The site on this DUF1801 domain-containing protein posed a mixed chemical problem. A helical surface with aromatic and aliphatic side chains lay beside a loop, and acidic and basic residues sat close together, so a binder had to cover nonpolar surface while accommodating both charges.

Target sequence: MILTAAKTPDEYIACHRAGSWQRVYAEALRAVVHESAPQLEERLKWGHLVYFNAADEPVLLIRIEPQRLLFGFWQGQRLRHIEPQLRPGGKYQMATLELREGTVLDRAEMLQLVAEAAELGWDQG

Starting binder, a 123-residue nanobody: QVQLQESGGGLVQAGGSLRLTCALSERPSSINAMGWFRQPPGKEREFVASLSLSDGSTHYTDSVKGRFTISRDNAENTLYLQMNSLKTEDTAVYYCAAGVLTGSTKAGDYSYWGQGTQVTVSS

Structure prediction before any mutation:
Amino acid sequence: MILTAAKTPDEYIACHRAGSWQRVYAEALRAVVHESAPQLEERLKWGHLVYFNAADEPVLLIRIEPQRLLFGFWQGQRLRHIEPQLRPGGKYQMATLELREGTVLDRAEMLQLVAEAAELGWDQG
Amino acid sequence: QVQLQESGGGLVQAGGSLRLTCALSERPSSINAMGWFRQPPGKEREFVASLSLSDGSTHYTDSVKGRFTISRDNAENTLYLQMNSLKTEDTAVYYCAAGVLTGSTKAGDYSYWGQGTQVTVSS
């Protein structure tokens, strides 16, 4: 595949081989975000998918990497009661769920995770 | 590449039974759920049943509870839908689906689809 850098969220996904496990997971999570938090704006930002709230604050990201897929949350340390596998790291309260081929994802948990993430603003804290 | 193949459809009288089979062409490690959907004539595709491959849990749409049973053969990459006490409103093309999210009743959450098998229930 001979492609330049992706310019849209759809192009970002399409740059990855159809049926690859990372693309399959990314498409599934993308659908979860759209269902659970339709108010978030999906953008291609910093080389991957980032979702923004109405205050233009980043809420979560989906990033495809060669050997993993990252589902990261800017307030993710506040979400570990939902998903204990969220690993702290990055700015302030960020935490990331690292997915590998075969990682089991429960739809209800993922919907709850996204819904609660979308309701968290940047707190004074 | 994962492919799904349905079989077992056909014509049956109301009150009868059919067993649908769905074979996966291979066993990818990222398939965590399988399900059945159906498309009645002139209507949109709707959820019928799902099975989690991780813990065996099942979910059914209300109109088929107690009449349909989803199950799988652990050894053979095969999903079944046993359909008993069939009604004319069960008439539809039935689709097998597979995906990475367990517990989903939404077609958009499934990544792999079969071509469908026709079930026709006559009065």

All structures and binding changes were computed, and none was checked by measurement. Numbering ran sequentially along each chain, without an antibody scheme. Each mutant was made from and compared with the current lead, initially the starting nanobody.

On the first prediction, D109I would make binding much weaker. D109 in CDR3 had formed a salt bridge with target R107 while lying near the like charge of target E35. Isoleucine removed both the attraction and the repulsion. The mutant could not be placed reliably, so the lost bridge was only a plausible cause.

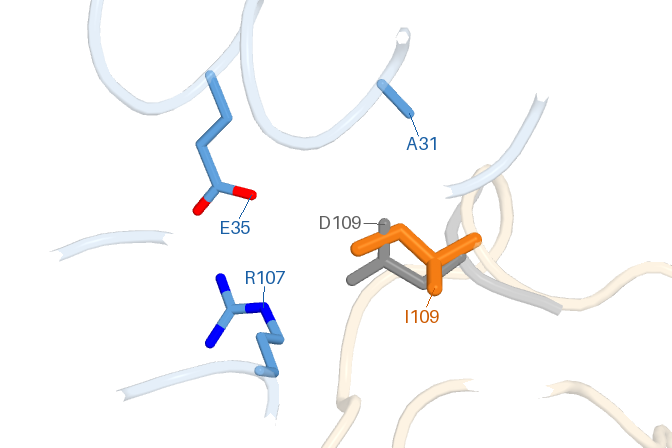
D109I near target A31, E35 and R107, with the old side chain gray, the new one orange and target residues blue. Here and below, any dashes link polar atoms that lie close in one sampled model; the text follows the consensus of the predictions, so the two can differ.

If tested, S30R/N32H/S111N was expected to come out about level with the current lead. In CDR1, R30 added packing on target W21, plus a salt bridge and backbone hydrogen bond with target E101. H32 gained a hydrogen bond to the target G102 backbone, and N111 in CDR3 settled against target V24. Binder L101 lost contact with target R107. The extra contacts brought no clear predicted gain, and the substitutions were dropped.

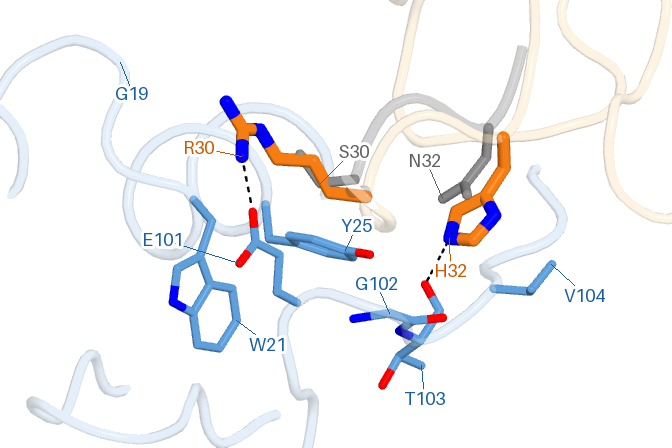
N32H and S30R with target G19, W21, Y25 and E101 through V104.

The S30Y/T102K mutant might well bind more tightly than the current lead, by the calculation, and was carried forward. Binder S30 had touched only target Y25, whereas tyrosine spread across W21, V24 and Y25 and hydrogen-bonded to the G19 backbone. In CDR3, K102 lost threonine's side-chain hydrogen bonds but kept the backbone pairing with target L105 and R107 and lay against V104. Binder K106 also gained a salt bridge with target E35. Covering the aromatic patch seemed a likely benefit, though neither substitution was isolated here.

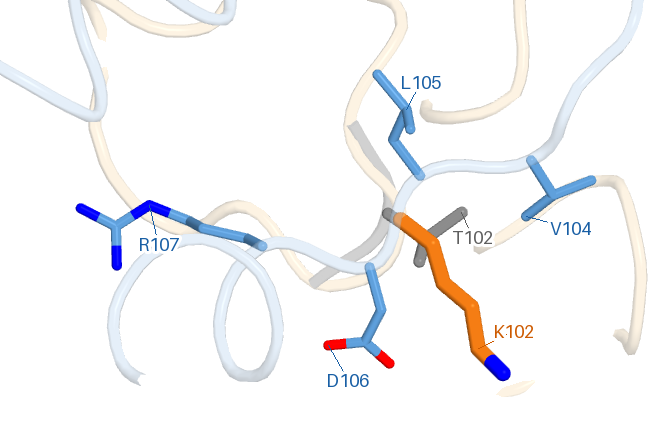
T102K beside target V104, L105, D106 and R107.

The binder bearing S54A/V100I/D109Y was predicted to engage the target far less tightly than the current lead. S54 in CDR2 had contacted target V104, and V100 in CDR3 had rested on target Y25. No dependable structure emerged. Removal of the binder's D109 was again suspect, but the other substitutions could have contributed.

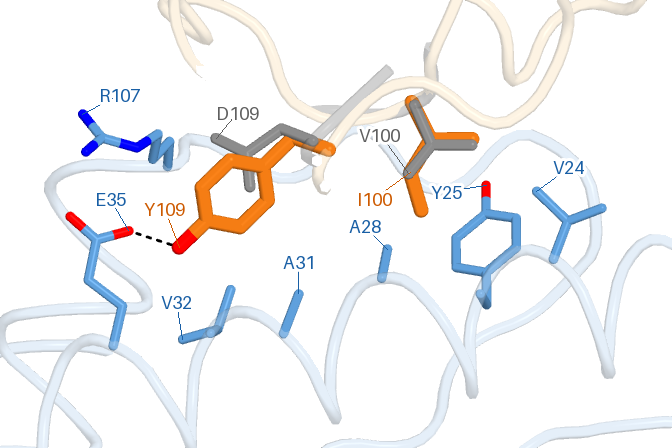
D109Y and V100I with target residues including Y25, A28, E35 and R107.

Binding was computed for Y30S/K106R, which hurt it. Serine at binder position 30 retained only target Y25, giving up W21, V24 and the bond to G19. In CDR3, R106 kept the salt bridge to target E35 but pressed against the positively charged target R107. At this stage, either change could have explained the loss.

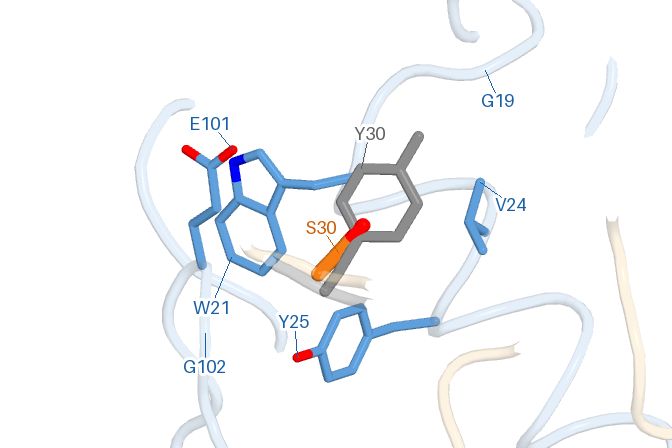
Y30S with target G19, W21, V24, Y25, E101 and G102.

As modelled, L101V would make binding much weaker. Both side chains at this CDR3 position contacted target L105 and R107, while binder K106 lost its bridge to target E35 in the mutant. The shorter, branched valine perhaps filled the space less well, but the contacts did not clearly explain so large a drop.

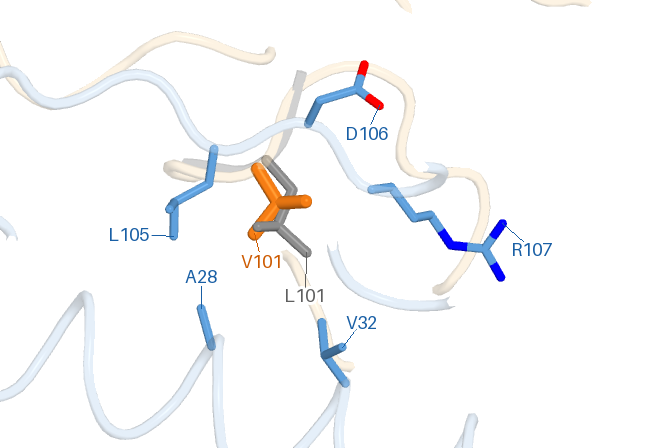
L101V among target A28, V32, L105, D106 and R107.

In a test, K102V should come out roughly level with the current lead, the prediction indicated. Valine preserved the backbone hydrogen bonds to target L105 and R107 and the contact with V104, and added contact with D106. Lysine's charge therefore appeared dispensable, although the lead kept K102.

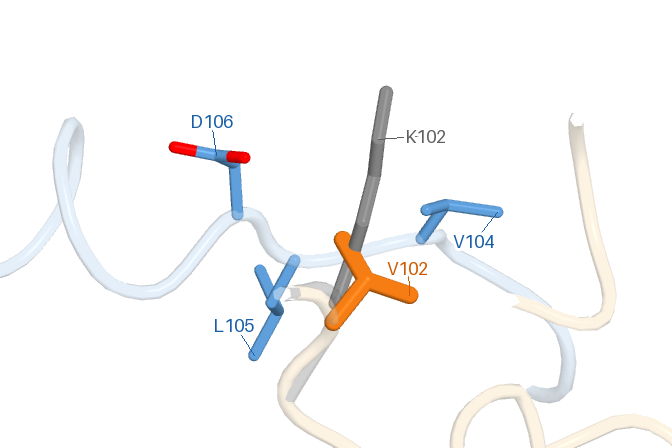
K102V beside target V104, L105 and D106.

Taken alone, K106R was predicted to bind about as tightly as the current lead, and was not adopted. Arginine maintained the salt bridge with target E35, and its new packing on target R107 may have been offset by charge repulsion. This pointed to Y30S as the source of the loss in Y30S/K106R.

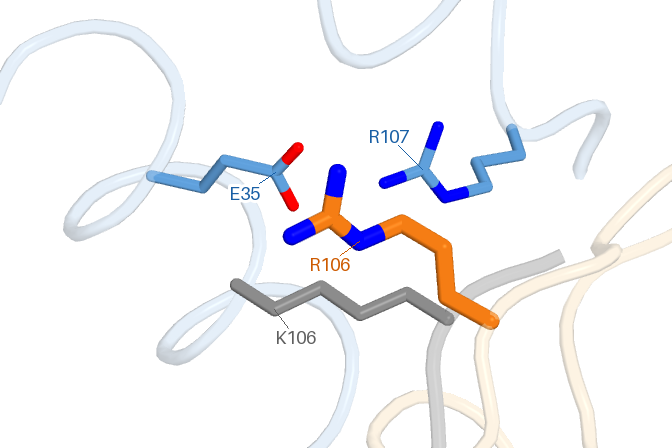
K106R with target E35 and R107.

The binder bearing S29R/G103V engaged the target far less tightly than the current lead in the model. In CDR1, R29 lost serine's hydrogen bond to target E101 and only grazed that loop. In CDR3, V103 made as little contact with target R107 as glycine had, but neighbouring binder K102 lost its backbone hydrogen bond to that residue.

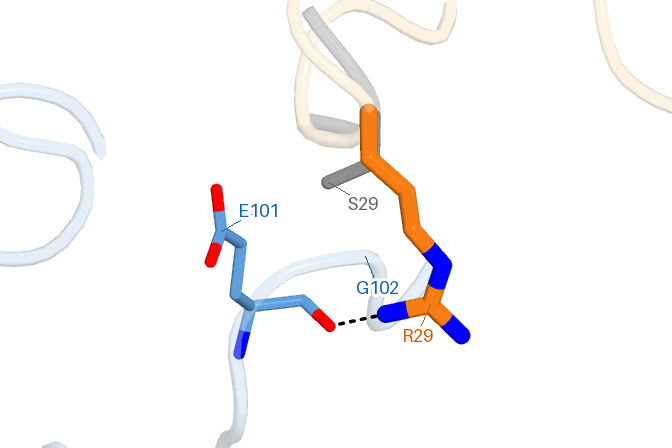
S29R from the double mutant, with target E101 and G102.

Binding was then evaluated for S29R alone, which was predicted to help, and this mutant became the current lead. Arginine traded the hydrogen bond for packing along target E101 and G102, with no salt bridge seen. The comparison implicated G103V in the preceding loss, perhaps because glycine allowed a backbone shape that valine could not easily adopt.

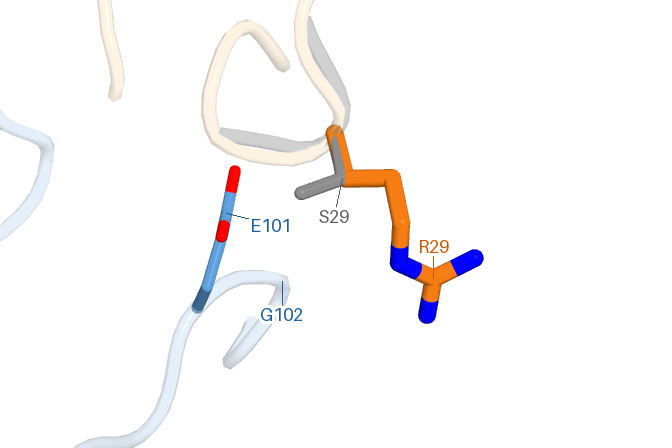
S29R alone, with target E101 and G102.

On the next prediction, Y30L/K102N would weaken binding greatly. Binder L30 still reached target W21 and Y25 but lost V24, E101 and the G19 hydrogen bond. Binder N102 held the backbone pairing but no longer covered target V104, and binder L101 lost target R107. Thinner packing in both binder loops probably contributed.

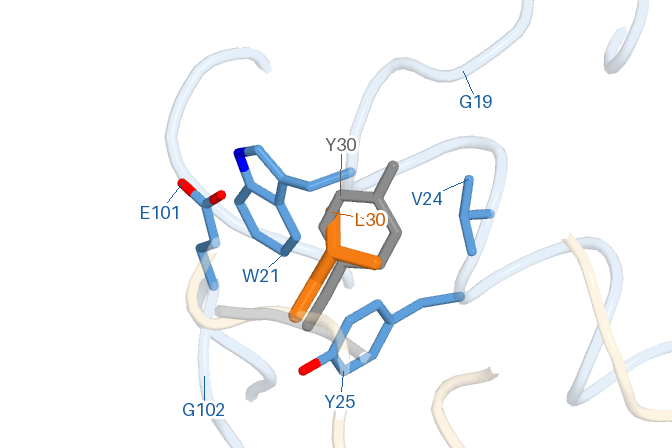
Y30L with target G19, W21, V24, Y25, E101 and G102.

If tested, Y30G/L101F was expected to fall far behind the current lead. Glycine left the target's aromatic patch almost uncovered. Binder F101 reached further, to target A28 and V32, but the binder shifted and its K102 lost the backbone bond to target R107. A new salt bridge from binder R29 to target E101 evidently did not compensate, and the two substitutions' effects could not be separated.

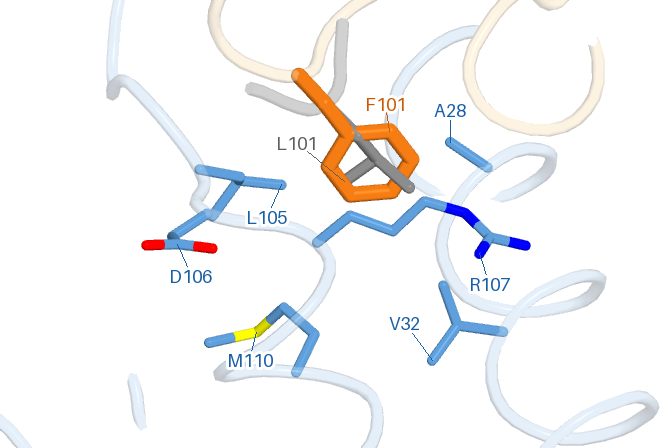
L101F among target A28, V32, L105, D106, R107 and M110.

The Y30S/S54R/K102V mutant might well bind far less tightly than the current lead, according to the model. Binder S30 again contacted only target Y25, R54 lay against target V104 as serine had, and V102 kept the backbone pairing. Since K102V had been neutral earlier, suspicion fell on the missing tyrosine, with a possible added cost from S54R.

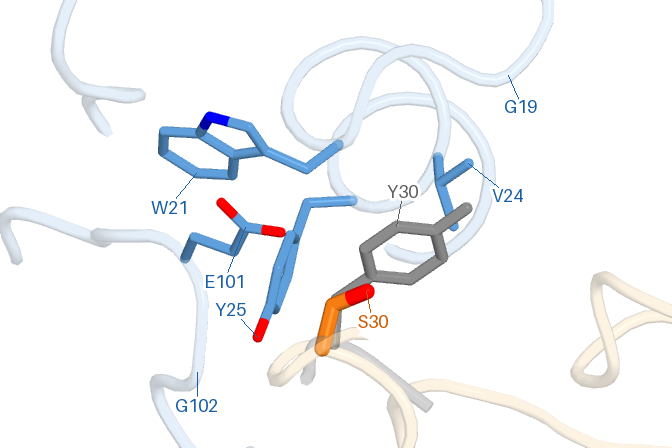
Y30S from the triple mutant, with target residues including G19, W21, V24 and Y25.

The binder bearing K102V/K106R/S111Q was computed to engage the target more tightly than the current lead, and replaced it. V102 added contact with target D106, R106 restored a salt bridge to target E35 that the lead had lacked, and Q111 rested on target V24, which serine had scarcely reached. Binder V100 also gained target A28 and L105. K102V and K106R had each been neutral on an earlier lead, so the gain could have come from S111Q or from the combination.

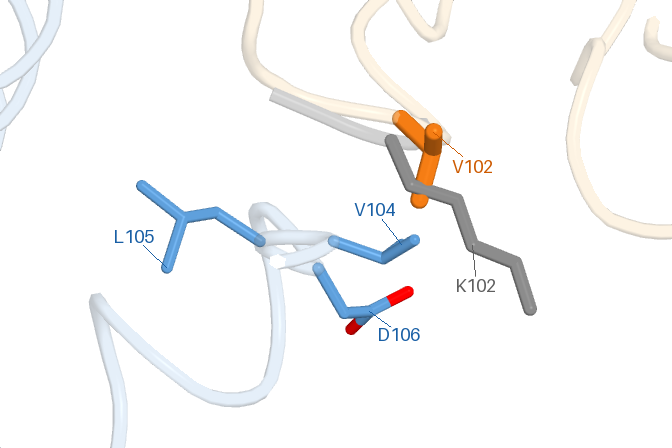
K102V from the triple mutant, with target V104, L105 and D106.

Binding was evaluated for R29F/L101F/R106K, which hurt it badly in the prediction. F29 kept contact with target E101, but K106 lacked the bridge to target E35. The larger F101 added target A28, L29 and M110, while binder V100 lost target A28 and L105. The ring may have crowded out its neighbour, though L101F was never tried alone.

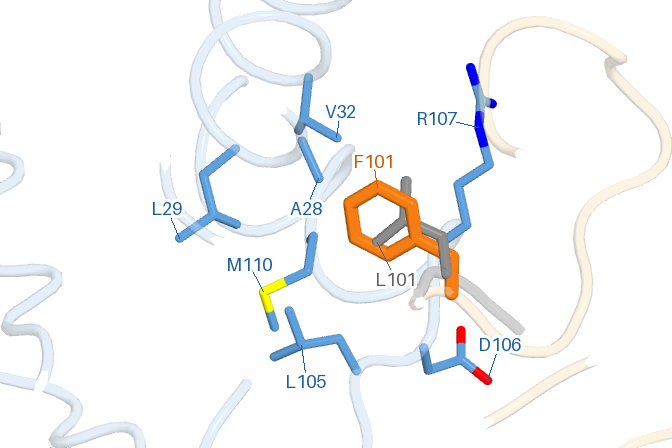
L101F with target residues including A28, L29, V32, L105, R107 and M110.

By the calculation, Y30V would make binding weaker. Valine retained target V24 and Y25 but lost W21 and the hydrogen bond to G19. As with serine, leucine and glycine, the result was consistent with a need for tyrosine's reach and hydroxyl group.

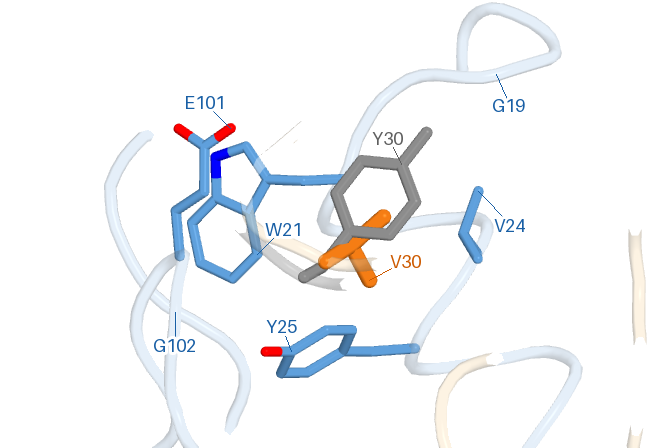
Y30V with target G19, W21, V24, Y25, E101 and G102.

Put to a test, D109V was expected to finish far behind the current lead. Valine touched target A31 but gave up the salt bridge to target R107, and binder V100 and L101 each lost some of their contacts. Together with the isoleucine and tyrosine mutants, this suggested that the bridge outweighed any repulsion from target E35.

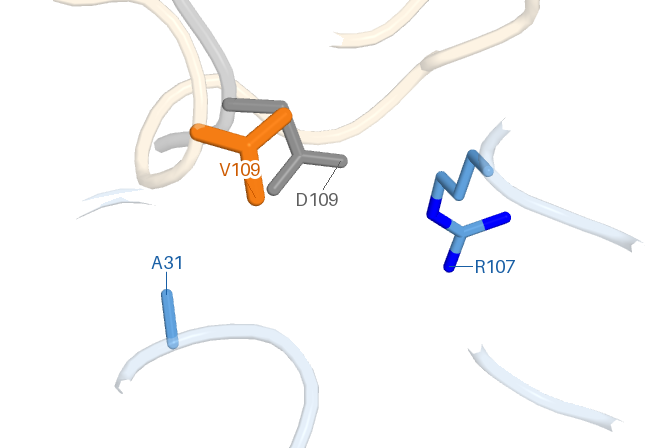
D109V with target A31 and R107.

Taken alone, V102M might well bind less tightly than the current lead, as computed. Methionine contacted the same target residues as valine, so its own contacts did not explain the loss. Binder V100 lost target L105 and binder S104 lost target R107, which hinted at a less snug CDR3.

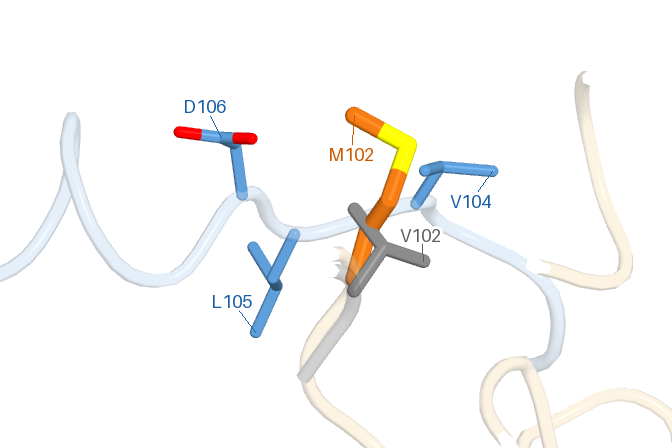
V102M beside target V104, L105 and D106.

The best design overall carried S29R/S30Y/T102V/K106R/S111Q relative to the start. It was predicted to bind far better than the starting nanobody, and its interface was modelled with confidence.

Final sequence: QVQLQESGGGLVQAGGSLRLTCALSERPRYINAMGWFRQPPGKEREFVASLSLSDGSTHYTDSVKGRFTISRDNAENTLYLQMNSLKTEDTAVYYCAAGVLVGSTRAGDYQYWGQGTQVTVSS

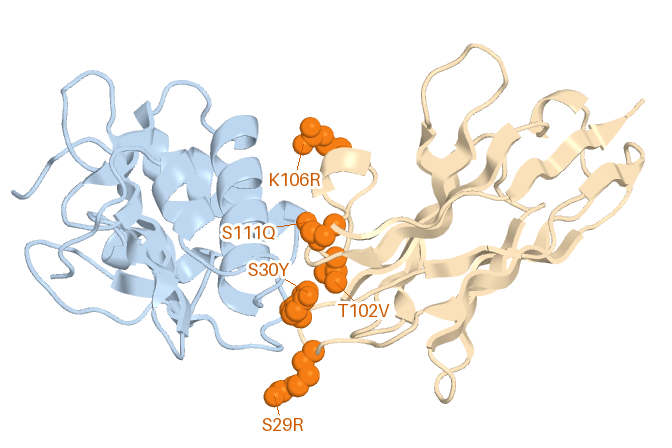
The whole final complex, with the target pale blue, the binder pale orange and side chains that differ from the start as orange spheres.

The predictions favored a binder with tyrosine at 30 to cover target W21, V24 and Y25 and bond to G19, leucine at 101 against target V32, L105 and R107, and aspartate at 109 to pair with target R107. They also favored backbone pairing from binder position 102 to target L105 and R107, with valine or lysine there and glycine at 103. Arginine at binder position 29 helped beside target E101. Arginine at 106 facing target E35 and glutamine at 111 on target V24 were favored only as part of a combination.

The changes to avoid were smaller side chains at binder position 30, valine at 101 or 103, methionine at 102 and hydrophobic replacements at 109. Phenylalanine at 101 was also suspect, since it touched more of the target yet appeared only in mutants predicted to bind much more weakly.